# Shaping a nanobody against a rhodanese-like protein

The target was a rhodanese-like domain-containing protein from Saprospirales, possibly a single domain of it.

Target sequence: MANKAEQCPVSRWQLLKGLLNNLSPEAFRQVIATQPGITVIDVRTAEEFAANHIDGAINIDYLALDFLDCIEKLDPQRTYLVYCRSGRRSVRAATLMRNGGFKAVYHLDGGYANWDGEIPLSS

Starting nanobody (VHH): QVQLVESGGGLVQAGGSLRLSCAASGYTLDNYVVGWFRQAPGKEREGVAAMVTPFDLPLYADSVKGRFTISRDKGKNTVYLQMDSLKPEDTATYYCAAGGWDDVDDDFEHWGQGTQVTVSS

Predicted starting complex, target first:
């Protein structure tokens, strides 16, 4: 009786994701194509980024000690598209950016792993 | 004796208001994601709102933005969900849950038992 909640499959990541601004890969591409000056942030590691990434993205590693310092250099009034491999890091990064006063932050639903049907590597 | 306890549910007419409470005992909610979920009969449980307590940052589902407000009373170790302009579609059992903001494990480690909200037309 007291543990009806034990049947819920929703994680903290899924809760935060569901409450953020999410874009499908199709919508992400539409925004990039229609707003050519838009900033796309890859919050994966430098190694992951070097192996492959969305063309034109900049790398700000969420796990790096200087992550917040790098984010603080950005103009919070601009629109940002944010992604990682599967969405977990980018959901947390987007949450921190929202807390930092960023007005428009959009997360890639499913991460780079679902980008153009590309088969996920260990990145 | 670590617990989350919801309260404040009830029967209300459409357009009315209710305030749900999610009180924690046995620990402080200082570095947590505190989520509110709801589940109507025959439907999947859905996230409604969250409070990211280290930042006092509220987040809301699109279906409740502008009508629901999540807030926190640190002294009472309680998170509230103020629900205004209630609709029959908001009828559900509401659950709160808490999990560490930066825990490696993404599961919520604490769940309440639920409180029923019924909105009549």
């Amino acid at each position: 009786m007291a543990n009806k909640a034990e049947q819920c499959p929703v994680s903290r990541w899924q809760l935060l994701k569901g409450l953020l601004n999410n874009l499908s890969p199709e919508a992400f591409r539409q925004v990039i194509a229609t707003q050519p000056g838009i900033t796309v942030i890859d919050v994966r590691t430098a190694e992951e980024f070097a192996a492959n990434h969305i063309d034109g993205a900049i790398n700000i590693d969420y796990l790096a000690l200087d992550f917040l310092d790098c984010i603080e250099k950005l103009d919070p009034q601009r629109t940002y598209l944010v992604y990682c491999r599967s969405g977990r890091r980018s959901v947390r990064a987007a949450t921190l950016m929202r807390n930092g006063g960023f007005k428009a932050v959009y997360h890639l639903d499913g991460g780079y792993a679902n980008w153009d049907g590309e088969i996920p590597l260990s990145s | 004796q670590v617990q989350l306890v919801e309260s404040g549910g009830g029967l209300v007419q459409a357009g009315g208001s209710l305030r749900l409470s999610c009180a924690a005992s046995g620990y402080t909610l200082d570095n947590y994601v505190v989520g509110w979920f709801r589940q109507a009969p025959g439907k999947e449980r859905e996230g409604v709102a969250a409070m990211v307590t280290p930042f006092d940052l509220p987040l809301y589902a699109d279906s409740v933005k502008g009508r629901f407000t999540i807030s926190r009373d640190k002294g009472k170790n309680t998170v509230y969900l103020q629900m205004d302009s209630l609709k029959p579609e908001d009828t559900a059992t509401y659950y709160c849950a808490a999990g560490g903001w930066d825990d490696v494990d993404d599961d919520f480690e604490h769940w309440g038992q639920g409180t029923q909200v019924t909105v009549s037309s």

Numbering runs sequentially along each chain. The target's site combined a loop (C8 to S11), helical leucines (L15, L16, L19 and L96), polar T95 and N99, and a basic group including R12, R88 and R92. Each candidate was compared with its parent, the best design up to that point. All structures and outcomes here were computed, and none was measured experimentally.

## L57I/L59M/G100E/V104I

L57I/L59M/G100E/V104I was predicted to bind more tightly and became the parent. In CDR2, L59 had touched only target L19, whereas the longer, flexible M59 also reached L16, L20 and T95. I57 added target T95 to its contact with N99, while the two CDR3 positions behaved as before. Broader hydrophobic packing plausibly helped, although no change was isolated.

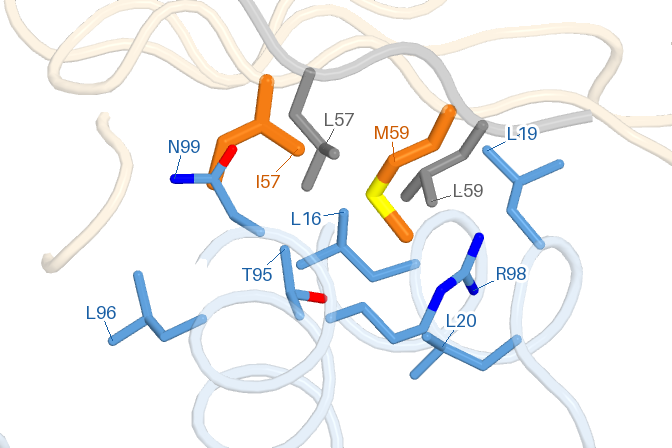
L59M and L57I near target L16, L19, L20, T95 and N99, with old side chains gray, new ones orange and target residues blue. The close-ups each come from a single predicted structure, whose polar contacts are dashed; only those that persist from model to model count as bonds in the text.

## V33D/D106L/D107E/F108V

For V33D/D106L/D107E/F108V, predicted affinity was far lower, and the parent was kept. No reliable pose emerged. In the parent, D106 formed salt bridges with target R12 and R92, which leucine cannot make, and F108 covered target V10, S11, R12 and L15. Losing both the charge and the ring may have been too much.

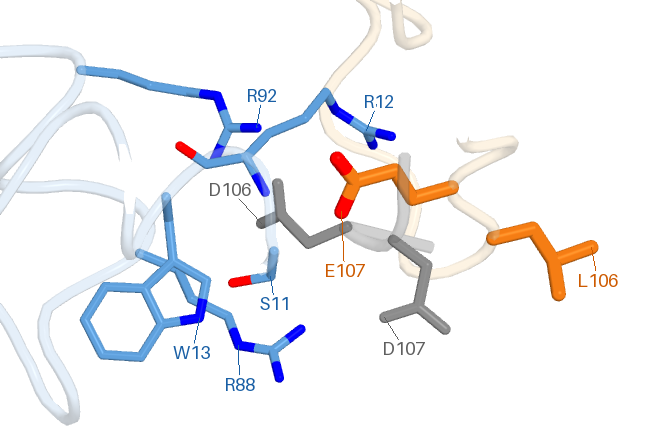
D106L and D107E laid onto the parent's pose, near target R12, W13, R88 and R92.

## Y32S/P54R

Y32S/P54R was a probable improvement in the model and was carried forward. Neither position, in CDR1 and CDR2 respectively, touched the target steadily before or after. Binder V33 and W101 gained packing on target L16, but other contacts disappeared, leaving the benefit unexplained.

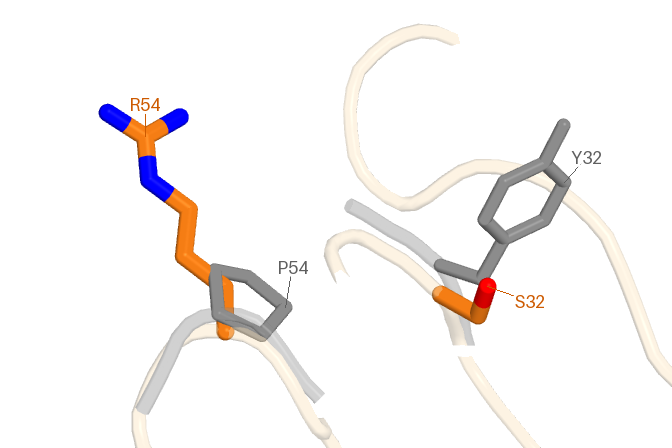
Y32S and P54R, with no target residue close enough to be drawn.

## F55I

With F55I, the nanobody was expected to bind much more loosely, so F55 stayed. This CDR2 ring had rested on target L96, whereas isoleucine met N99 instead. The smaller, branched side chain apparently could not replace the ring's hydrophobic contact.

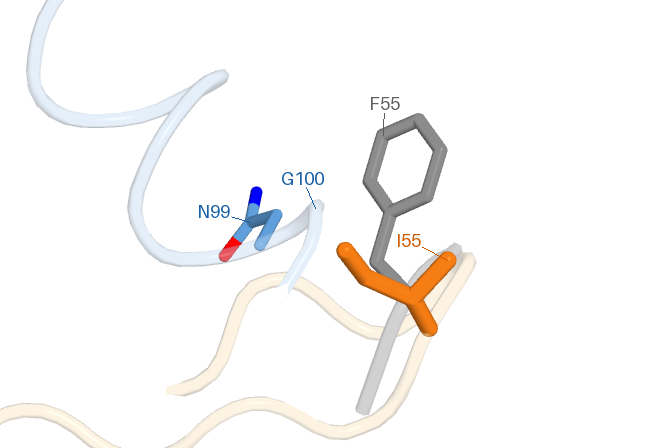
F55I near target N99 and G100, with the parent laid onto the new pose.

## D103E/D107E

D103E/D107E was computed to be favorable and was adopted. Both CDR3 changes lengthened an acid while preserving its charge. The backbone at 103, already hydrogen-bonded to target R12, now also bonded to R92. E107 kept its backbone bond to target R12 and its contact with P9, but left V10. Binder W101 regained a backbone bond to target R92, suggesting a better-seated loop.

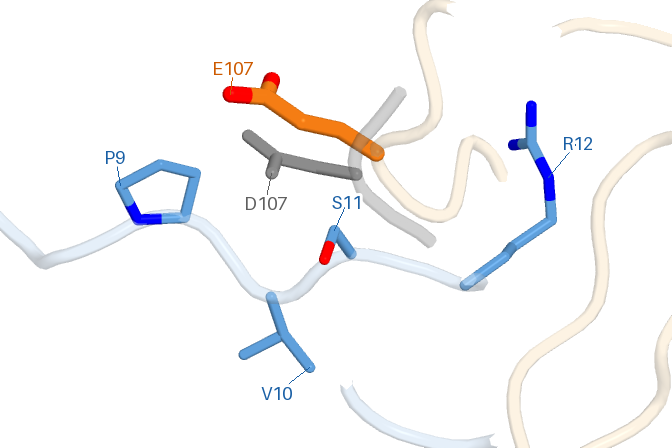
D107E beside target P9, V10, S11 and R12.

## E107D

Reverting with E107D was predicted to weaken binding sharply, and glutamate was retained. D107 recovered target V10, but binder W101 lost its bond to target R92, and D106 lost its packing on R12 and its bond to the W13 backbone. In this parent, the longer acid seemed to matter through its neighbors.

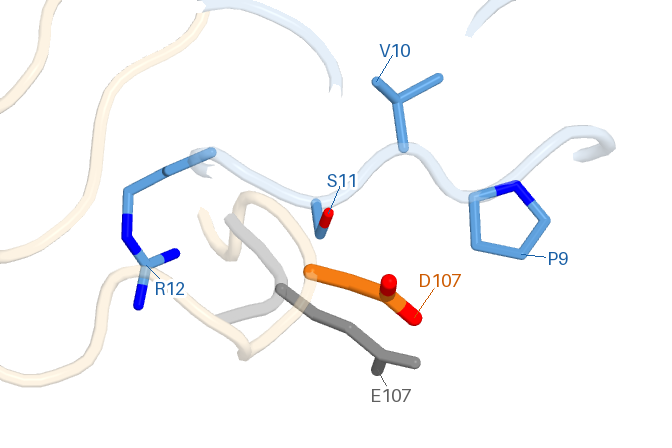
E107D beside target P9, V10, S11 and R12.

## D105E/F108L

D105E/F108L was modelled as far looser than the parent and was discarded. Position 105 kept its backbone bond to target R12. L108 still touched target V10 and R12 but no longer covered S11 or L15. Reduced coverage was a likely cause, though D105E may have contributed.

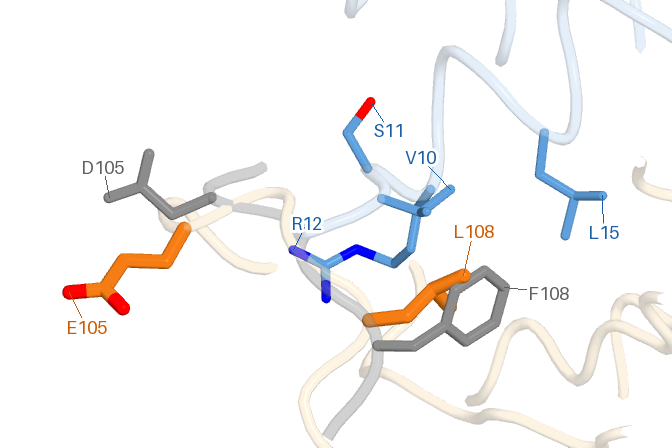
F108L and D105E near target V10, S11, R12 and L15.

## V33E/A50F/W101E/F108V

Computed affinity for V33E/A50F/W101E/F108V was much lower, with no dependable pose, and the parent remained. W101 had lain across target R92, T95 and L96, a surface that glutamate would cover poorly. The candidate also put a charge near the target's leucines, enlarged A50 against target L15 and removed the F108 ring. Any of these could have been responsible.

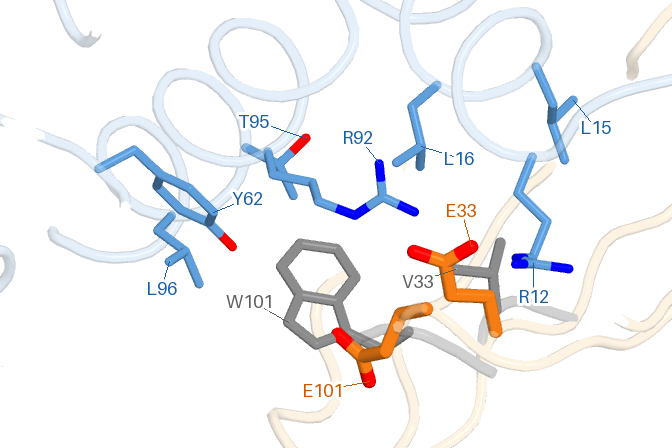
W101E and V33E laid onto the parent's pose, near target R12, L16, R92, T95 and L96.

## I57L/I104F

I57L/I104F was a probable severe impairment in the model and was rejected. L57 touched target T95 and N99 just as isoleucine had. I104 had packed against target R88 and R92, whereas F104 found no stable contact. The rigid ring may have fitted poorly there, but the two changes were not separated.

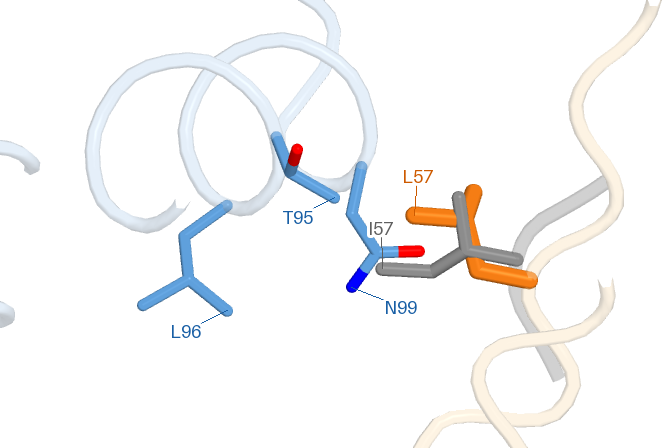
I57L beside target T95, L96 and N99.

## I57L/D106T

Once I57L/D106T was introduced, predicted binding became far looser, so neither change was kept. L57 added target R98. T106 still hydrogen-bonded to target R12 but lost the salt bridges to R12 and R92 and the contacts with W13. Hydrogen bonding alone seemed a poor substitute for a carboxylate between arginines, although I57L may have shared the cost.

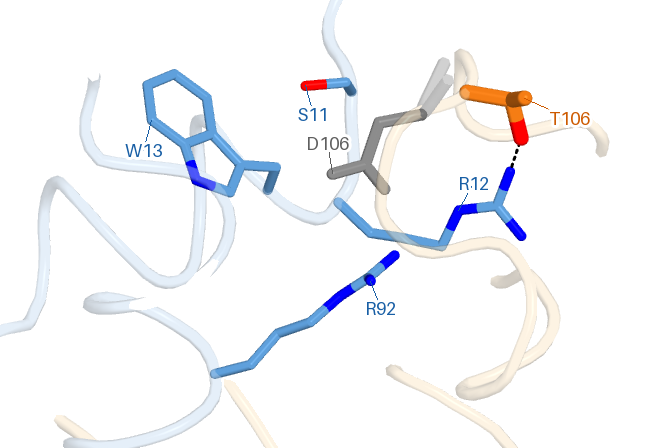
D106T among target S11, R12, W13 and R92.

## D106Q/F108W

D106Q/F108W was computed to be strongly unfavorable and was set aside. Neutral Q106 retained only a backbone bond to target R12. W108 preserved the phenylalanine's contacts and added a bond to the target P9 backbone, while framework F37 and W111 lost target V10. Both the missing charge and the bulkier ring could have hurt.

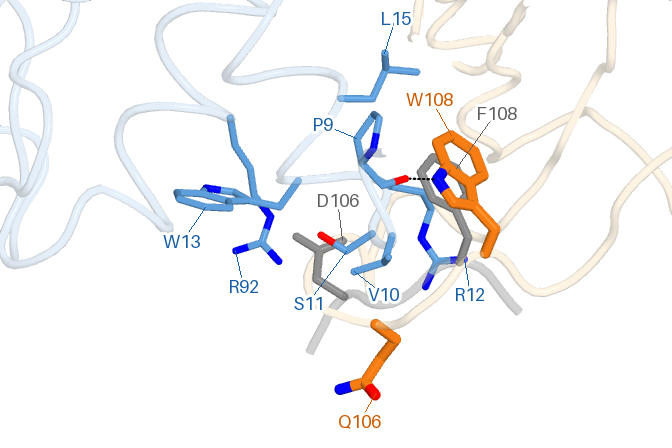
F108W and D106Q near target P9, V10, R12, W13, L15 and R92.

## V33Y/E103D/D105W/F108Y

V33Y/E103D/D105W/F108Y was expected to weaken binding greatly, and the parent stood. No trustworthy pose was obtained. All four positions had contacted target R12, by packing at 33 and 108 and through the backbone at 103 and 105. Added bulk and a lost acid may have disrupted this enclosure.

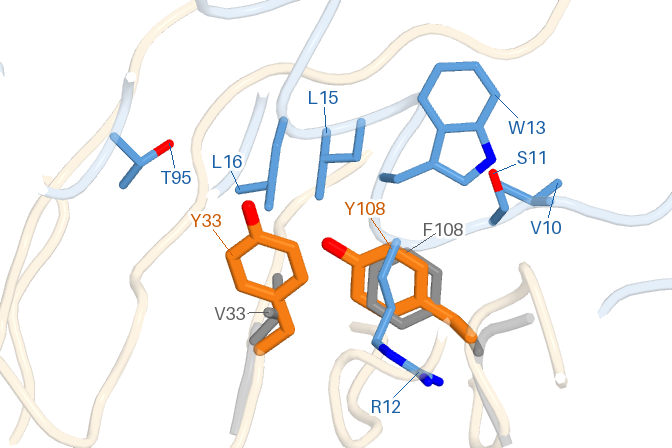
F108Y and V33Y laid onto the parent's pose, near target V10, R12, L15 and L16.

## V33I

V33I was predicted to be tighter and became the parent. In CDR1, valine had packed against target R12, and isoleucine reached L16 as well. Its extra methyl group probably filled the space better, since valine had touched L16 only in some designs.

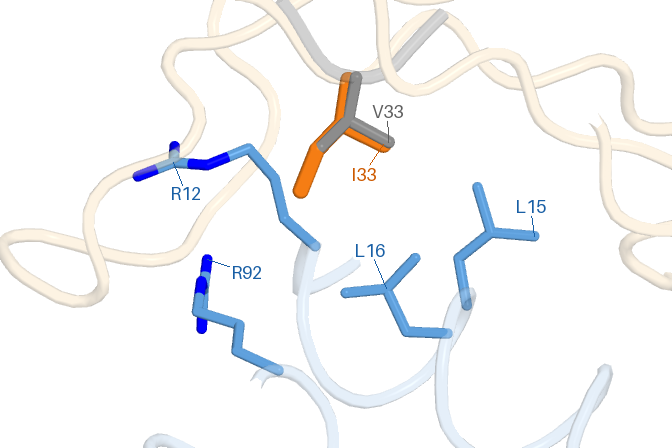
V33I near target R12, L15, L16 and R92.

## I33V/I57L/M59L/E103D

Modelled affinity for I33V/I57L/M59L/E103D fell far below the parent's, and it was dropped. V33 kept target R12 and L16, and L57 added R98, but L59 retreated to L19 alone. D103 gave up contacts with target R88 for a backbone bond to R12. Binder D106 also lost its salt bridge to target R12, a possible cause that could not be traced to one change.

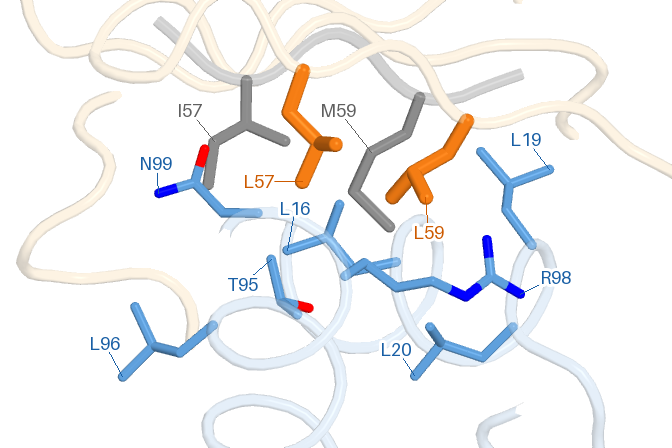
M59L and I57L near target L16, L19, L20, T95, R98 and N99.

## I57R/F108R

I57R/F108R was a probable impairment in the model and was not retained. The pose shifted: R57 left target T95 for G101 while keeping N99, and R108 made no lasting contact. Binder F37 and A50 also lost target V10 and L15, respectively. Positive charges in place of hydrophobic side chains presumably suited this arginine-rich site poorly.

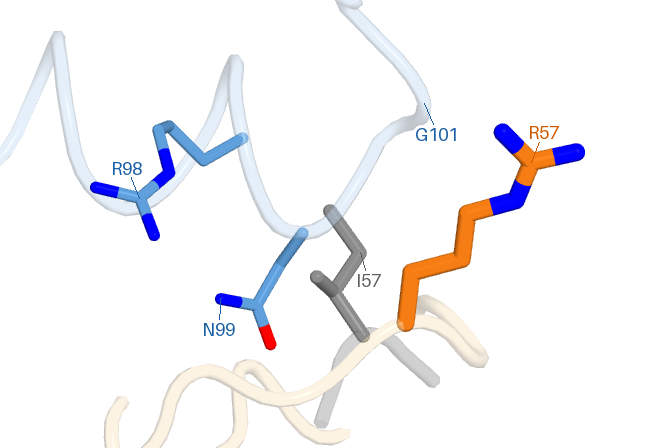
I57R near target R98, N99 and G101, with the parent laid onto the new pose.

## M59L/E107D

With M59L/E107D, predicted binding was essentially unchanged, and the parent was kept. L59 again touched only target L19, while D107 preserved the contact with target P9 and the backbone bond to R12. The contacts did not explain why E107D, so costly earlier, was tolerated here. Its effect apparently depended on the surrounding sequence.

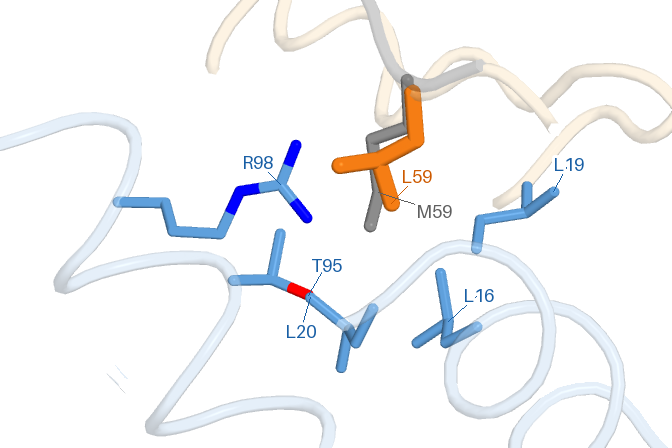
M59L near target L16, L19, L20, T95 and R98.

## The resulting design

The best design carried Y32S/V33I/P54R/L57I/L59M/G100E/D103E/V104I/D107E. It was predicted to bind far better than the starting nanobody, with a confidently modelled interface.

Final sequence: QVQLVESGGGLVQAGGSLRLSCAASGYTLDNSIVGWFRQAPGKEREGVAAMVTRFDIPMYADSVKGRFTISRDKGKNTVYLQMDSLKPEDTATYYCAAGEWDEIDDEFEHWGQGTQVTVSS

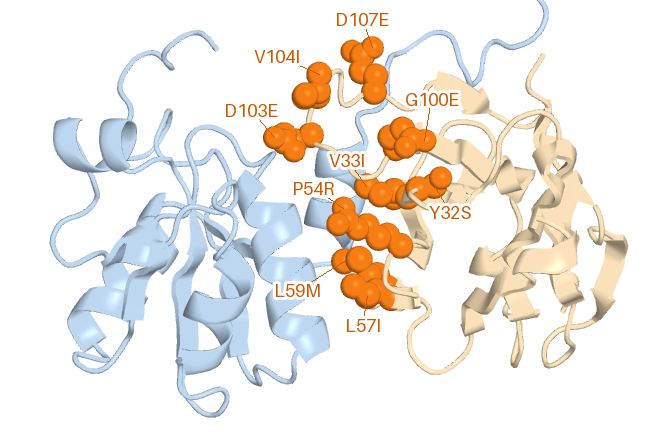
The final complex, with the target pale blue, the binder pale orange and side chains differing from the start as orange spheres.

## What the target favors

The predictions favored an acidic CDR3 wrapped around target R12, largely through backbone hydrogen bonds, with D106 bridging R12 and R92. Hydrophobic packing surrounded this core: F108 on target V10 and L15, W101 on R92, T95 and L96, F55 on L96, and I33 on R12 and L16. Binder F37, A50 and W111 completed the cover over target V10 and L15.

Single changes supported phenylalanine over isoleucine at binder position 55, isoleucine over valine at 33 and, in one background, glutamate over aspartate at 107. I57, M59, E103 and I104 were favored only in combination, and M59 and E107 could be reverted together without clear predicted loss.

The predictions argued against neutralizing D106, replacing F108 or W101, placing acids or large rings at 33, and introducing arginine at 57 and 108. Those warnings came from combined changes, so each residue's share remained uncertain.